# Minibinder substitutions against mycothiol acetyltransferase

A strand-borne tryptophan, with acidic side chains nearby, was the most distinctive residue of this site on bacterial mycothiol acetyltransferase. Facing it was a 71-residue minibinder. All structures and outcomes here were predicted by a model, and none was tested experimentally.

Target sequence: MALRIREGEPKDAEAIARIHVRSWQAAYRGQLSDDYLDGLSVADRLEQHRTALENAGPYRTWVAEEDGRVVGFAVTGPSQDADADERTGELYAVYLDPDRYGRGIGKLLCDHALADLRERGFRAATLWVLETNERARRFYEREGWRPDGLSTRERIDCEFRPTVRYRIEL

Starting binder: SLFDEFKNGPPFKSENGVEAKISPSGKYFKVYPSGEEKEITYEEFKELLESFGDVDPDKVLLLYALYTLRR

Backbone model:
Amino acid sequence: MALRIREGEPKDAEAIARIHVRSWQAAYRGQLSDDYLDGLSVADRLEQHRTALENAGPYRTWVAEEDGRVVGFAVTGPSQDADADERTGELYAVYLDPDRYGRGIGKLLCDHALADLRERGFRAATLWVLETNERARRFYEREGWRPDGLSTRERIDCEFRPTVRYRIEL
Amino acid sequence: SLFDEFKNGPPFKSENGVEAKISPSGKYFKVYPSGEEKEITYEEFKELLESFGDVDPDKVLLLYALYTLRR
């Protein structure tokens, strides 16, 4: 009955992969092609997440667990952006099972992940989000993130799609 | 950086022109100098990266997973 945030473990890889695929399908339906979204593979994502959890280095995965089930996750670590210094972290992901939207779980995951970055000595964090992902952008802005003026184009589904960088001070 | 390599094309090359590639859907490929691509298993991909001599396969796979999460 309790919701808790804990560090992700390799055994969570399948749940994380399912949430990753379902979240993309929910967020990008109508923006990316149906063939691309319906072709996303949980099995392929499982391998990626398991490897990352087994060999995390300075990166952290946090999971939201509700009644023993993983319902969301967040991933943080050092920024890989060229303009980042060693005190700049990144929120690589905050994804929820779509059935769990609107219940404050995203905020709990994000707050926990940012608190960990702060405790580890990071002074700021960034994230990247597709320009057309209005739900995510509204969530991040509500949580205190702001665009920092940087944007780029990412190749997704055979097209270059605008992404924008957000920043928060820790 | 490896993120720039993932963004811009196949990221890894041997001295004899063979490349290692991960598709957007997360499948692993060996790419021959001819341009032919052969899908291979995770274990085969890791062995291919190891054969390049200057690549840490675990770091590559971690950074790829992070790259796919950005969005």

Each mutant was made from the incumbent, the best design up to that point, and compared with it. Substitutions always refer to the binder.

## 1. L62Y+R70V

Leu62 rested against target Ala52 and Tyr59, while Arg70 lay on that tryptophan, Trp128, and formed salt bridges with target Asp81 and Glu90. The mutant came out behind the starting design in the prediction. It had no reliable placement, possibly because valine could not pair with the two acids.

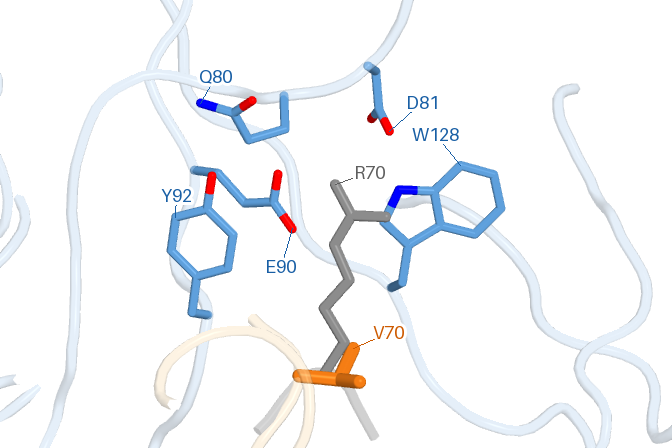
R70V overlaid on the earlier pose, with the old side chain gray, the new one orange, and target Asp81, Glu90 and Trp128 blue. The close-ups each come from a single predicted structure, whose polar contacts are dashed; a bond that most other predictions lack is treated as absent in the text.

## 2. F3Y+Y64S

Phe3 touched target Gln80 and Tyr92, and Tyr64 touched target Gln48. The pair was predicted to be harmful. The pose became uncertain; serine may have left Gln48 uncovered, though either substitution could have been responsible.

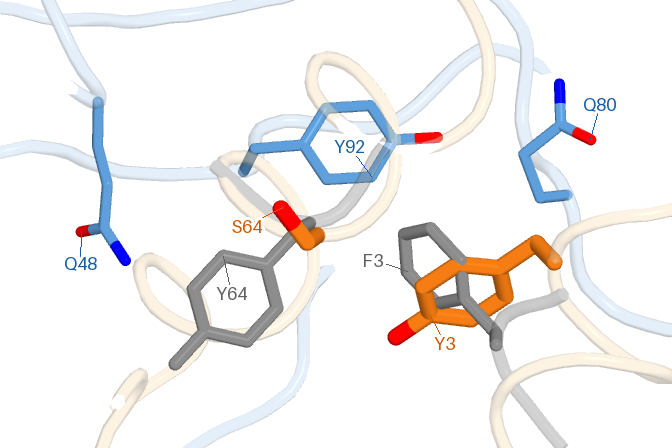
F3Y+Y64S with target Gln48, Gln80 and Tyr92.

## 3. F3L+S25D+D58L

Phe3 met target Gln80 and Tyr92, Ser25 had a backbone hydrogen bond with target Arg45, and Asp58 leaned on target Asn55. The prediction put this mutant behind. Without a dependable pose, the contacts offered no explanation.

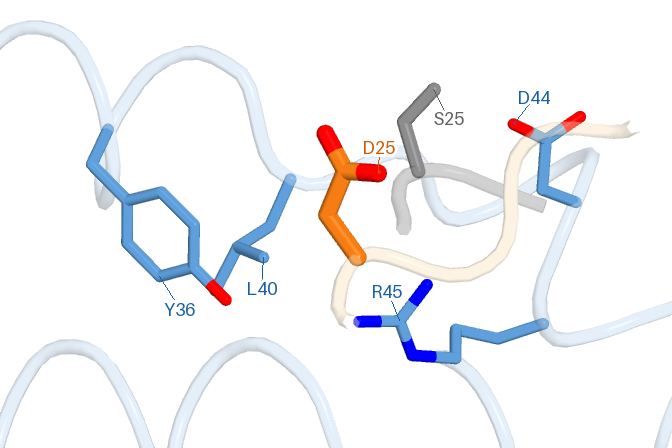
S25D near target Tyr36, Asp44 and Arg45.

## 4. K7D+L66F+R71M

Lys7 and Arg71 both formed salt bridges with target Glu154, and Arg71 also lay against target Trp24. Leu66 touched target Tyr59 and Tyr92. Together the substitutions were predicted to be harmful. No clear docking emerged, plausibly because both positive partners of Glu154 were gone.

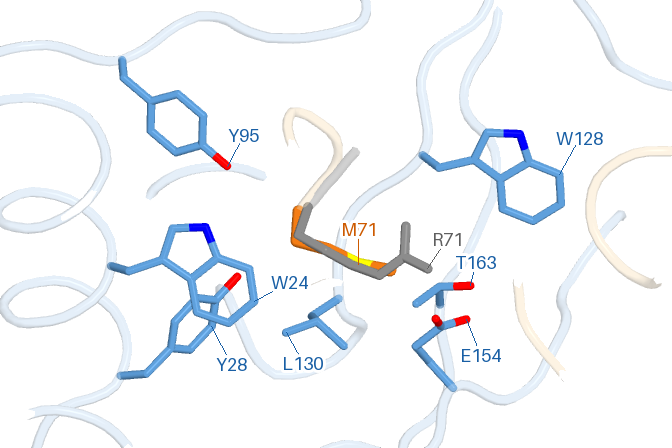
R71M among target Trp24, Tyr28, Leu130 and Glu154.

## 5. G26K+Y64E+L69V

Gly26 grazed target Asp44, Arg45 and Gln48, and Tyr64 covered that glutamine. Leu69 occupied a pocket of target His20, His49, Phe73, Val75 and Ala93. This mutant came out far behind in the prediction and could not be placed reliably. Valine may have underfilled the pocket, or lysine may have crowded the space beside glycine.

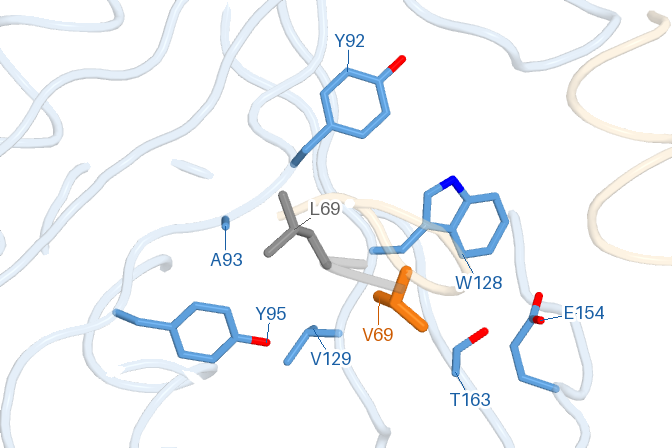
L69V overlaid on the earlier pose, with target Tyr92, Ala93 and Tyr95.

## 6. F3Y+L61R+R70A

Phe3 sat against target Gln80 and Tyr92, Leu61 brushed target Thr51, and Arg70 bridged target Asp81 and Glu90. The combination was predicted to be harmful, and its pose was unresolved. Lost charge pairing was again a plausible cause, although F3Y had also appeared in a losing mutant.

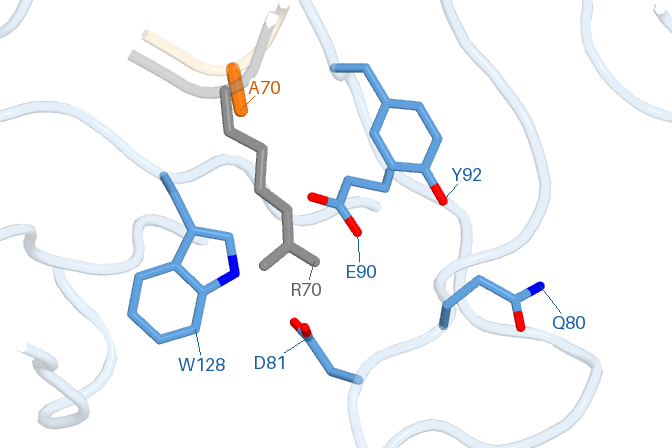
R70A beside target Asp81, Glu90 and Trp128.

## 7. T41S+Y42K+D58E

Thr41 had no lasting target contact, Tyr42 skimmed target Thr51, and Asp58 met target Asn55. These substitutions were predicted to be harmless but brought no gain, so the incumbent stayed. Lys42 formed a salt bridge with target Glu47 and a hydrogen bond with Thr51. Looser packing on target Asn55, Gln48 and His20 may have offset them.

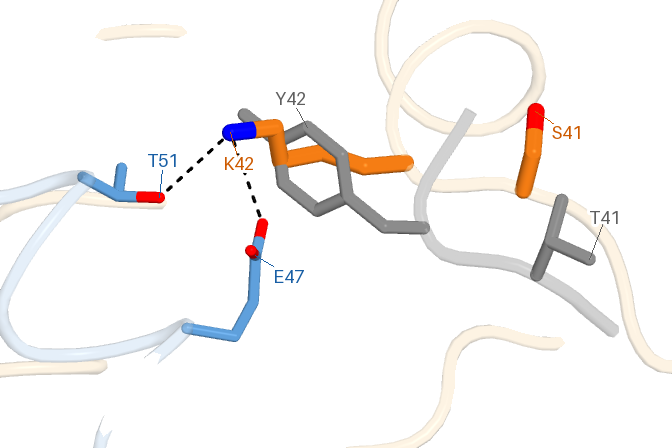
T41S+Y42K with target Glu47 and Thr51.

## 8. S25D+T68Q

Ser25 had its backbone hydrogen bond with target Arg45, while Thr68 lightly touched target His20, Trp24 and Gln48. The mutant came out about level in the prediction and was not kept. Asp25 had no steady contact and Gln68 made only glancing ones, suggesting that the bond to Arg45 was dispensable.

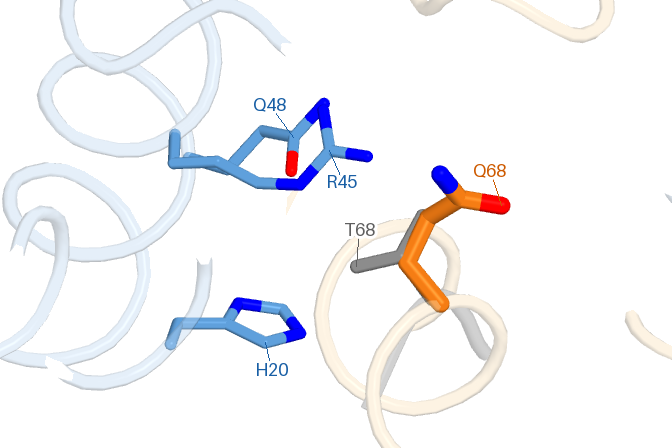
T68Q near target His20, Arg45 and Gln48.

## 9. L61I+A65I

On the binder's third helix, Leu61 only just reached target Thr51, and Ala65 touched target Gln48. The pair came out ahead in the prediction and became the incumbent. Ile61 now packed against target Gln48 and Thr51, and Ile65 against Gln48 and His49. Binder Asp58 and Leu69 also gained packing on target Thr51 and Tyr95, respectively. A turn apart, the two isoleucines probably filled space along the target helix, though their separate contributions were unknown.

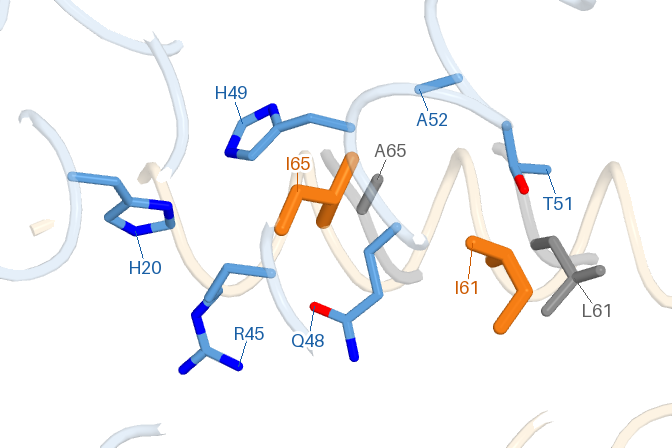
L61I+A65I facing target Gln48, His49 and Thr51.

## 10. F3Y+D58I+L69I

Phe3 contacted target Gln80 and Tyr92, Asp58 touched target Thr51 and Asn55, and Leu69 filled its pocket. The set was predicted to be very harmful, leaving no trustworthy pose. Isoleucine, like valine, branches close to the backbone and may have fitted the pocket poorly, but the other substitutions could also have contributed.

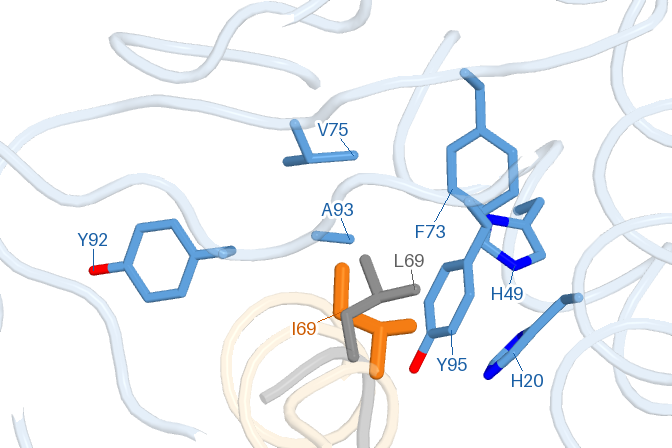
L69I among target His20, His49, Phe73, Val75 and Ala93.

## 11. K7E+P24L+R70S

In this incumbent, Lys7 only grazed target Thr152 and Glu154, Pro24 rested on target Tyr36, and Arg70 retained its salt bridges. The mutant fell behind in the prediction. Its placement was uncertain, as with the earlier Arg70 replacements, consistent with the acidic patch needing a positive partner.

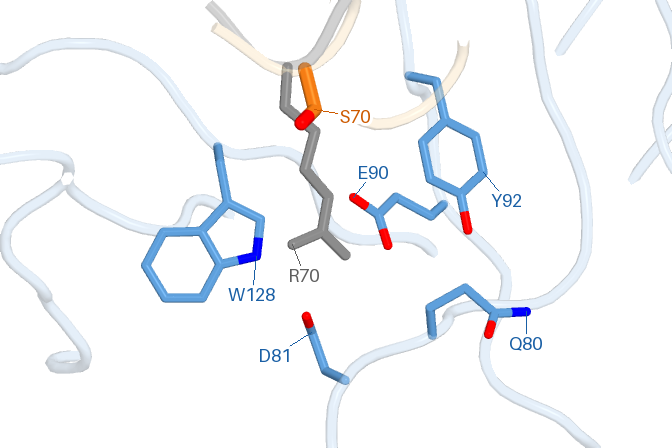
R70S with target Asp81, Glu90 and Trp128.

## 12. F3A+L66I

Phe3 and Leu66 shared target Tyr92, and also touched target Gln80 and Tyr59, respectively. Changing both was predicted to be harmful. Ile66 kept both tyrosine contacts, but Ala3 merely brushed Gln80, and binder Tyr67 lost its hydrogen bond to target Glu154. Removal of the phenyl ring seemed the likelier cause.

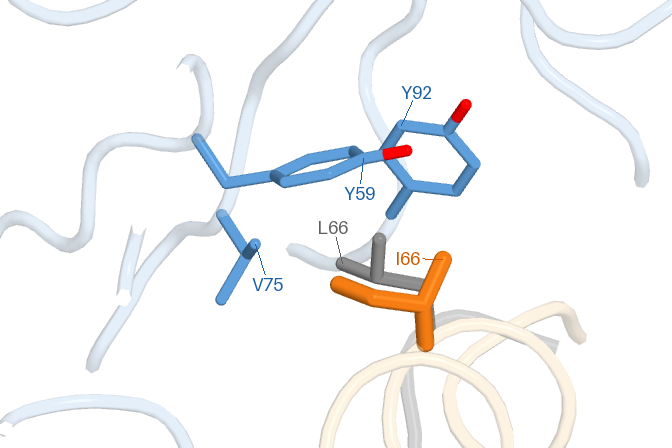
L66I beside target Tyr59, Val75 and Tyr92.

## 13. K27M+L69F+R71E

Lys27 skimmed target Gly39 and Asp44, Leu69 sat in its pocket, and Arg71 lay against target Trp24, Leu130 and Ile156. The prediction placed this mutant far behind, with no settled pose. Phenylalanine may have been too bulky for the pocket, and Glu71 may have been repelled by target Glu154.

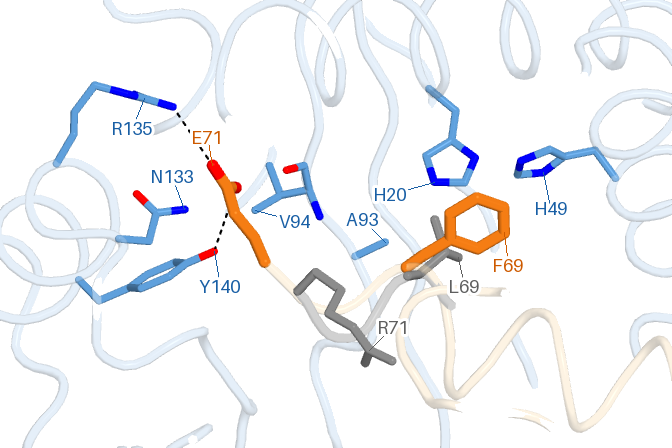
L69F+R71E with target His20, His49, Ala93 and Arg135.

## 14. F3L+I61F+I65Y

Phe3 touched target Gln80 and Tyr92, while the two isoleucines covered target Gln48, His49 and Thr51. This mutant came out behind in the prediction. It was not docked convincingly, perhaps because two aromatic rings overfilled the space between the helices.

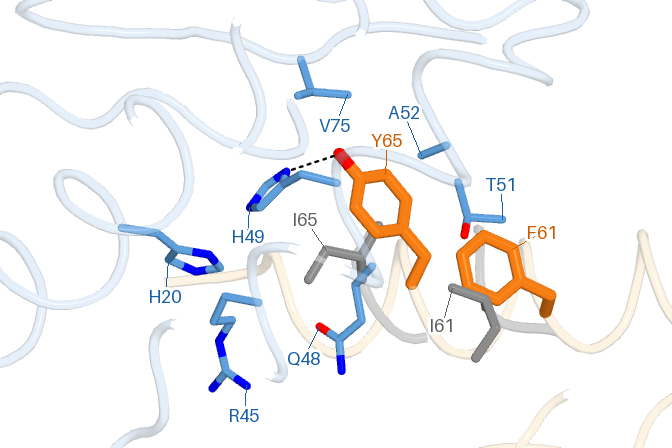
I61F+I65Y facing target Gln48, His49 and Thr51.

## 15. I61F+T68L

Ile61 packed against target Gln48 and Thr51, and Thr68 grazed target His20, Trp24 and Tyr95. The substitutions were predicted to be harmful. Leu68 reached target Arg45, but Phe61 kept only Thr51, which binder Asp58 no longer packed against. The new contact apparently did not repay the poorer fit along the helix.

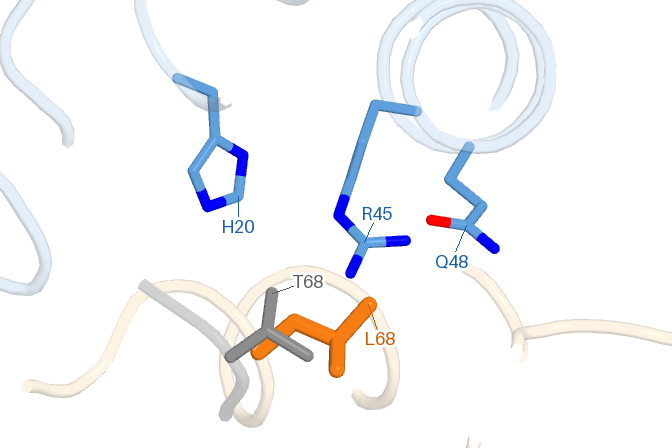
T68L near target His20, Arg45 and Gln48.

## 16. P10Q+Y64F+T68S

Pro10 made no consistent target contact, Tyr64 lay on target Gln48, and Thr68 brushed target His20, Trp24 and Tyr95. This set was predicted to be helpful and was carried forward. Phe64 still covered Gln48, Ser68 remained marginal, and Gln10 found no steady partner. The Tyr64 hydroxyl seemed unnecessary, but the contacts did not explain the gain.

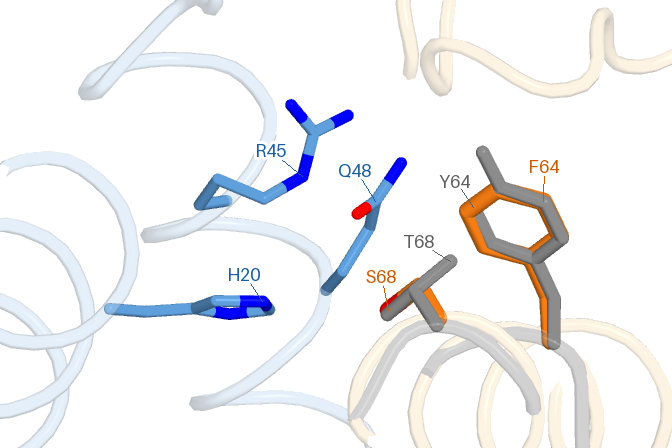
Y64F+T68S with target His20, Arg45 and Gln48.

## 17. E5Q+Y42Q+L63H

Glu5 had no regular target partner, Tyr42 touched target Glu47 and hydrogen-bonded to target Thr51, and Leu63 grazed target Tyr59 and Gln80. The mutant came out ahead in the prediction and replaced the incumbent. All three new residues kept the same contact pattern, so the reason remained unclear.

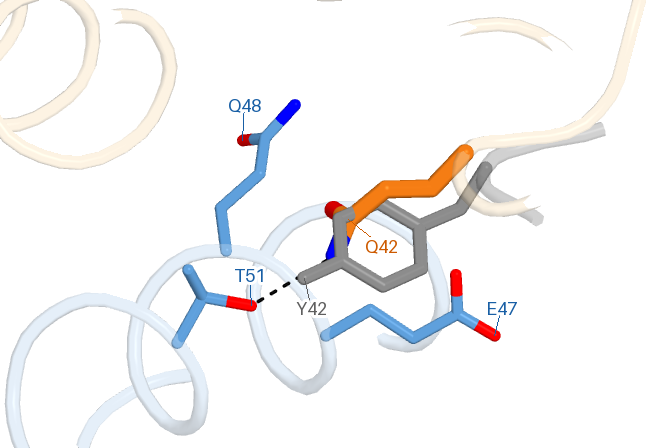
Y42Q beside target Glu47, Gln48 and Thr51.

## The resulting design and what the target favored

Mutant 17 was the best overall and came out far ahead of the start in the prediction. It combined L61I+A65I, P10Q+Y64F+T68S and E5Q+Y42Q+L63H.

Final binder: SLFDQFKNGQPFKSENGVEAKISPSGKYFKVYPSGEEKEITQEEFKELLESFGDVDPDKVILHFILYSLRR

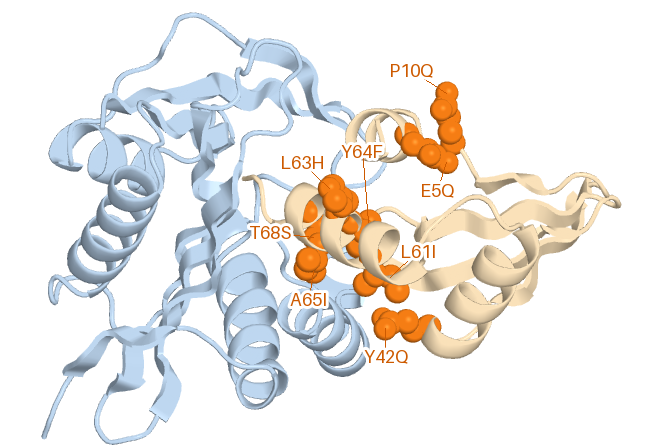
The whole final complex, with the target pale blue, the binder pale orange, and side chains that differ from the start as orange spheres.

The predictions favored an interface carried by the binder's third helix and tail. Leucine at position 69 suited the pocket of target His20, His49, Phe73, Val75, Ala93 and Tyr95. Arginine at 70 paired with target Asp81 and Glu90 while lying on Trp128, and arginine at 71 packed against target Trp24, Tyr28 and Ile156.

Along the target helix bearing Gln48, they favored isoleucines at binder positions 61 and 65 and an aromatic ring at 64. Binder Phe3, Leu62 and Leu66 supplied hydrophobic cover for target Tyr59 and Tyr92, while positions 42, 63 and 68 accepted polar side chains.

The predictions disfavored reshaping Leu69, removing either terminal arginine, replacing Phe3, or putting an aromatic ring at 61. Every mutant combined substitutions, so these preferences for individual positions remained inferences.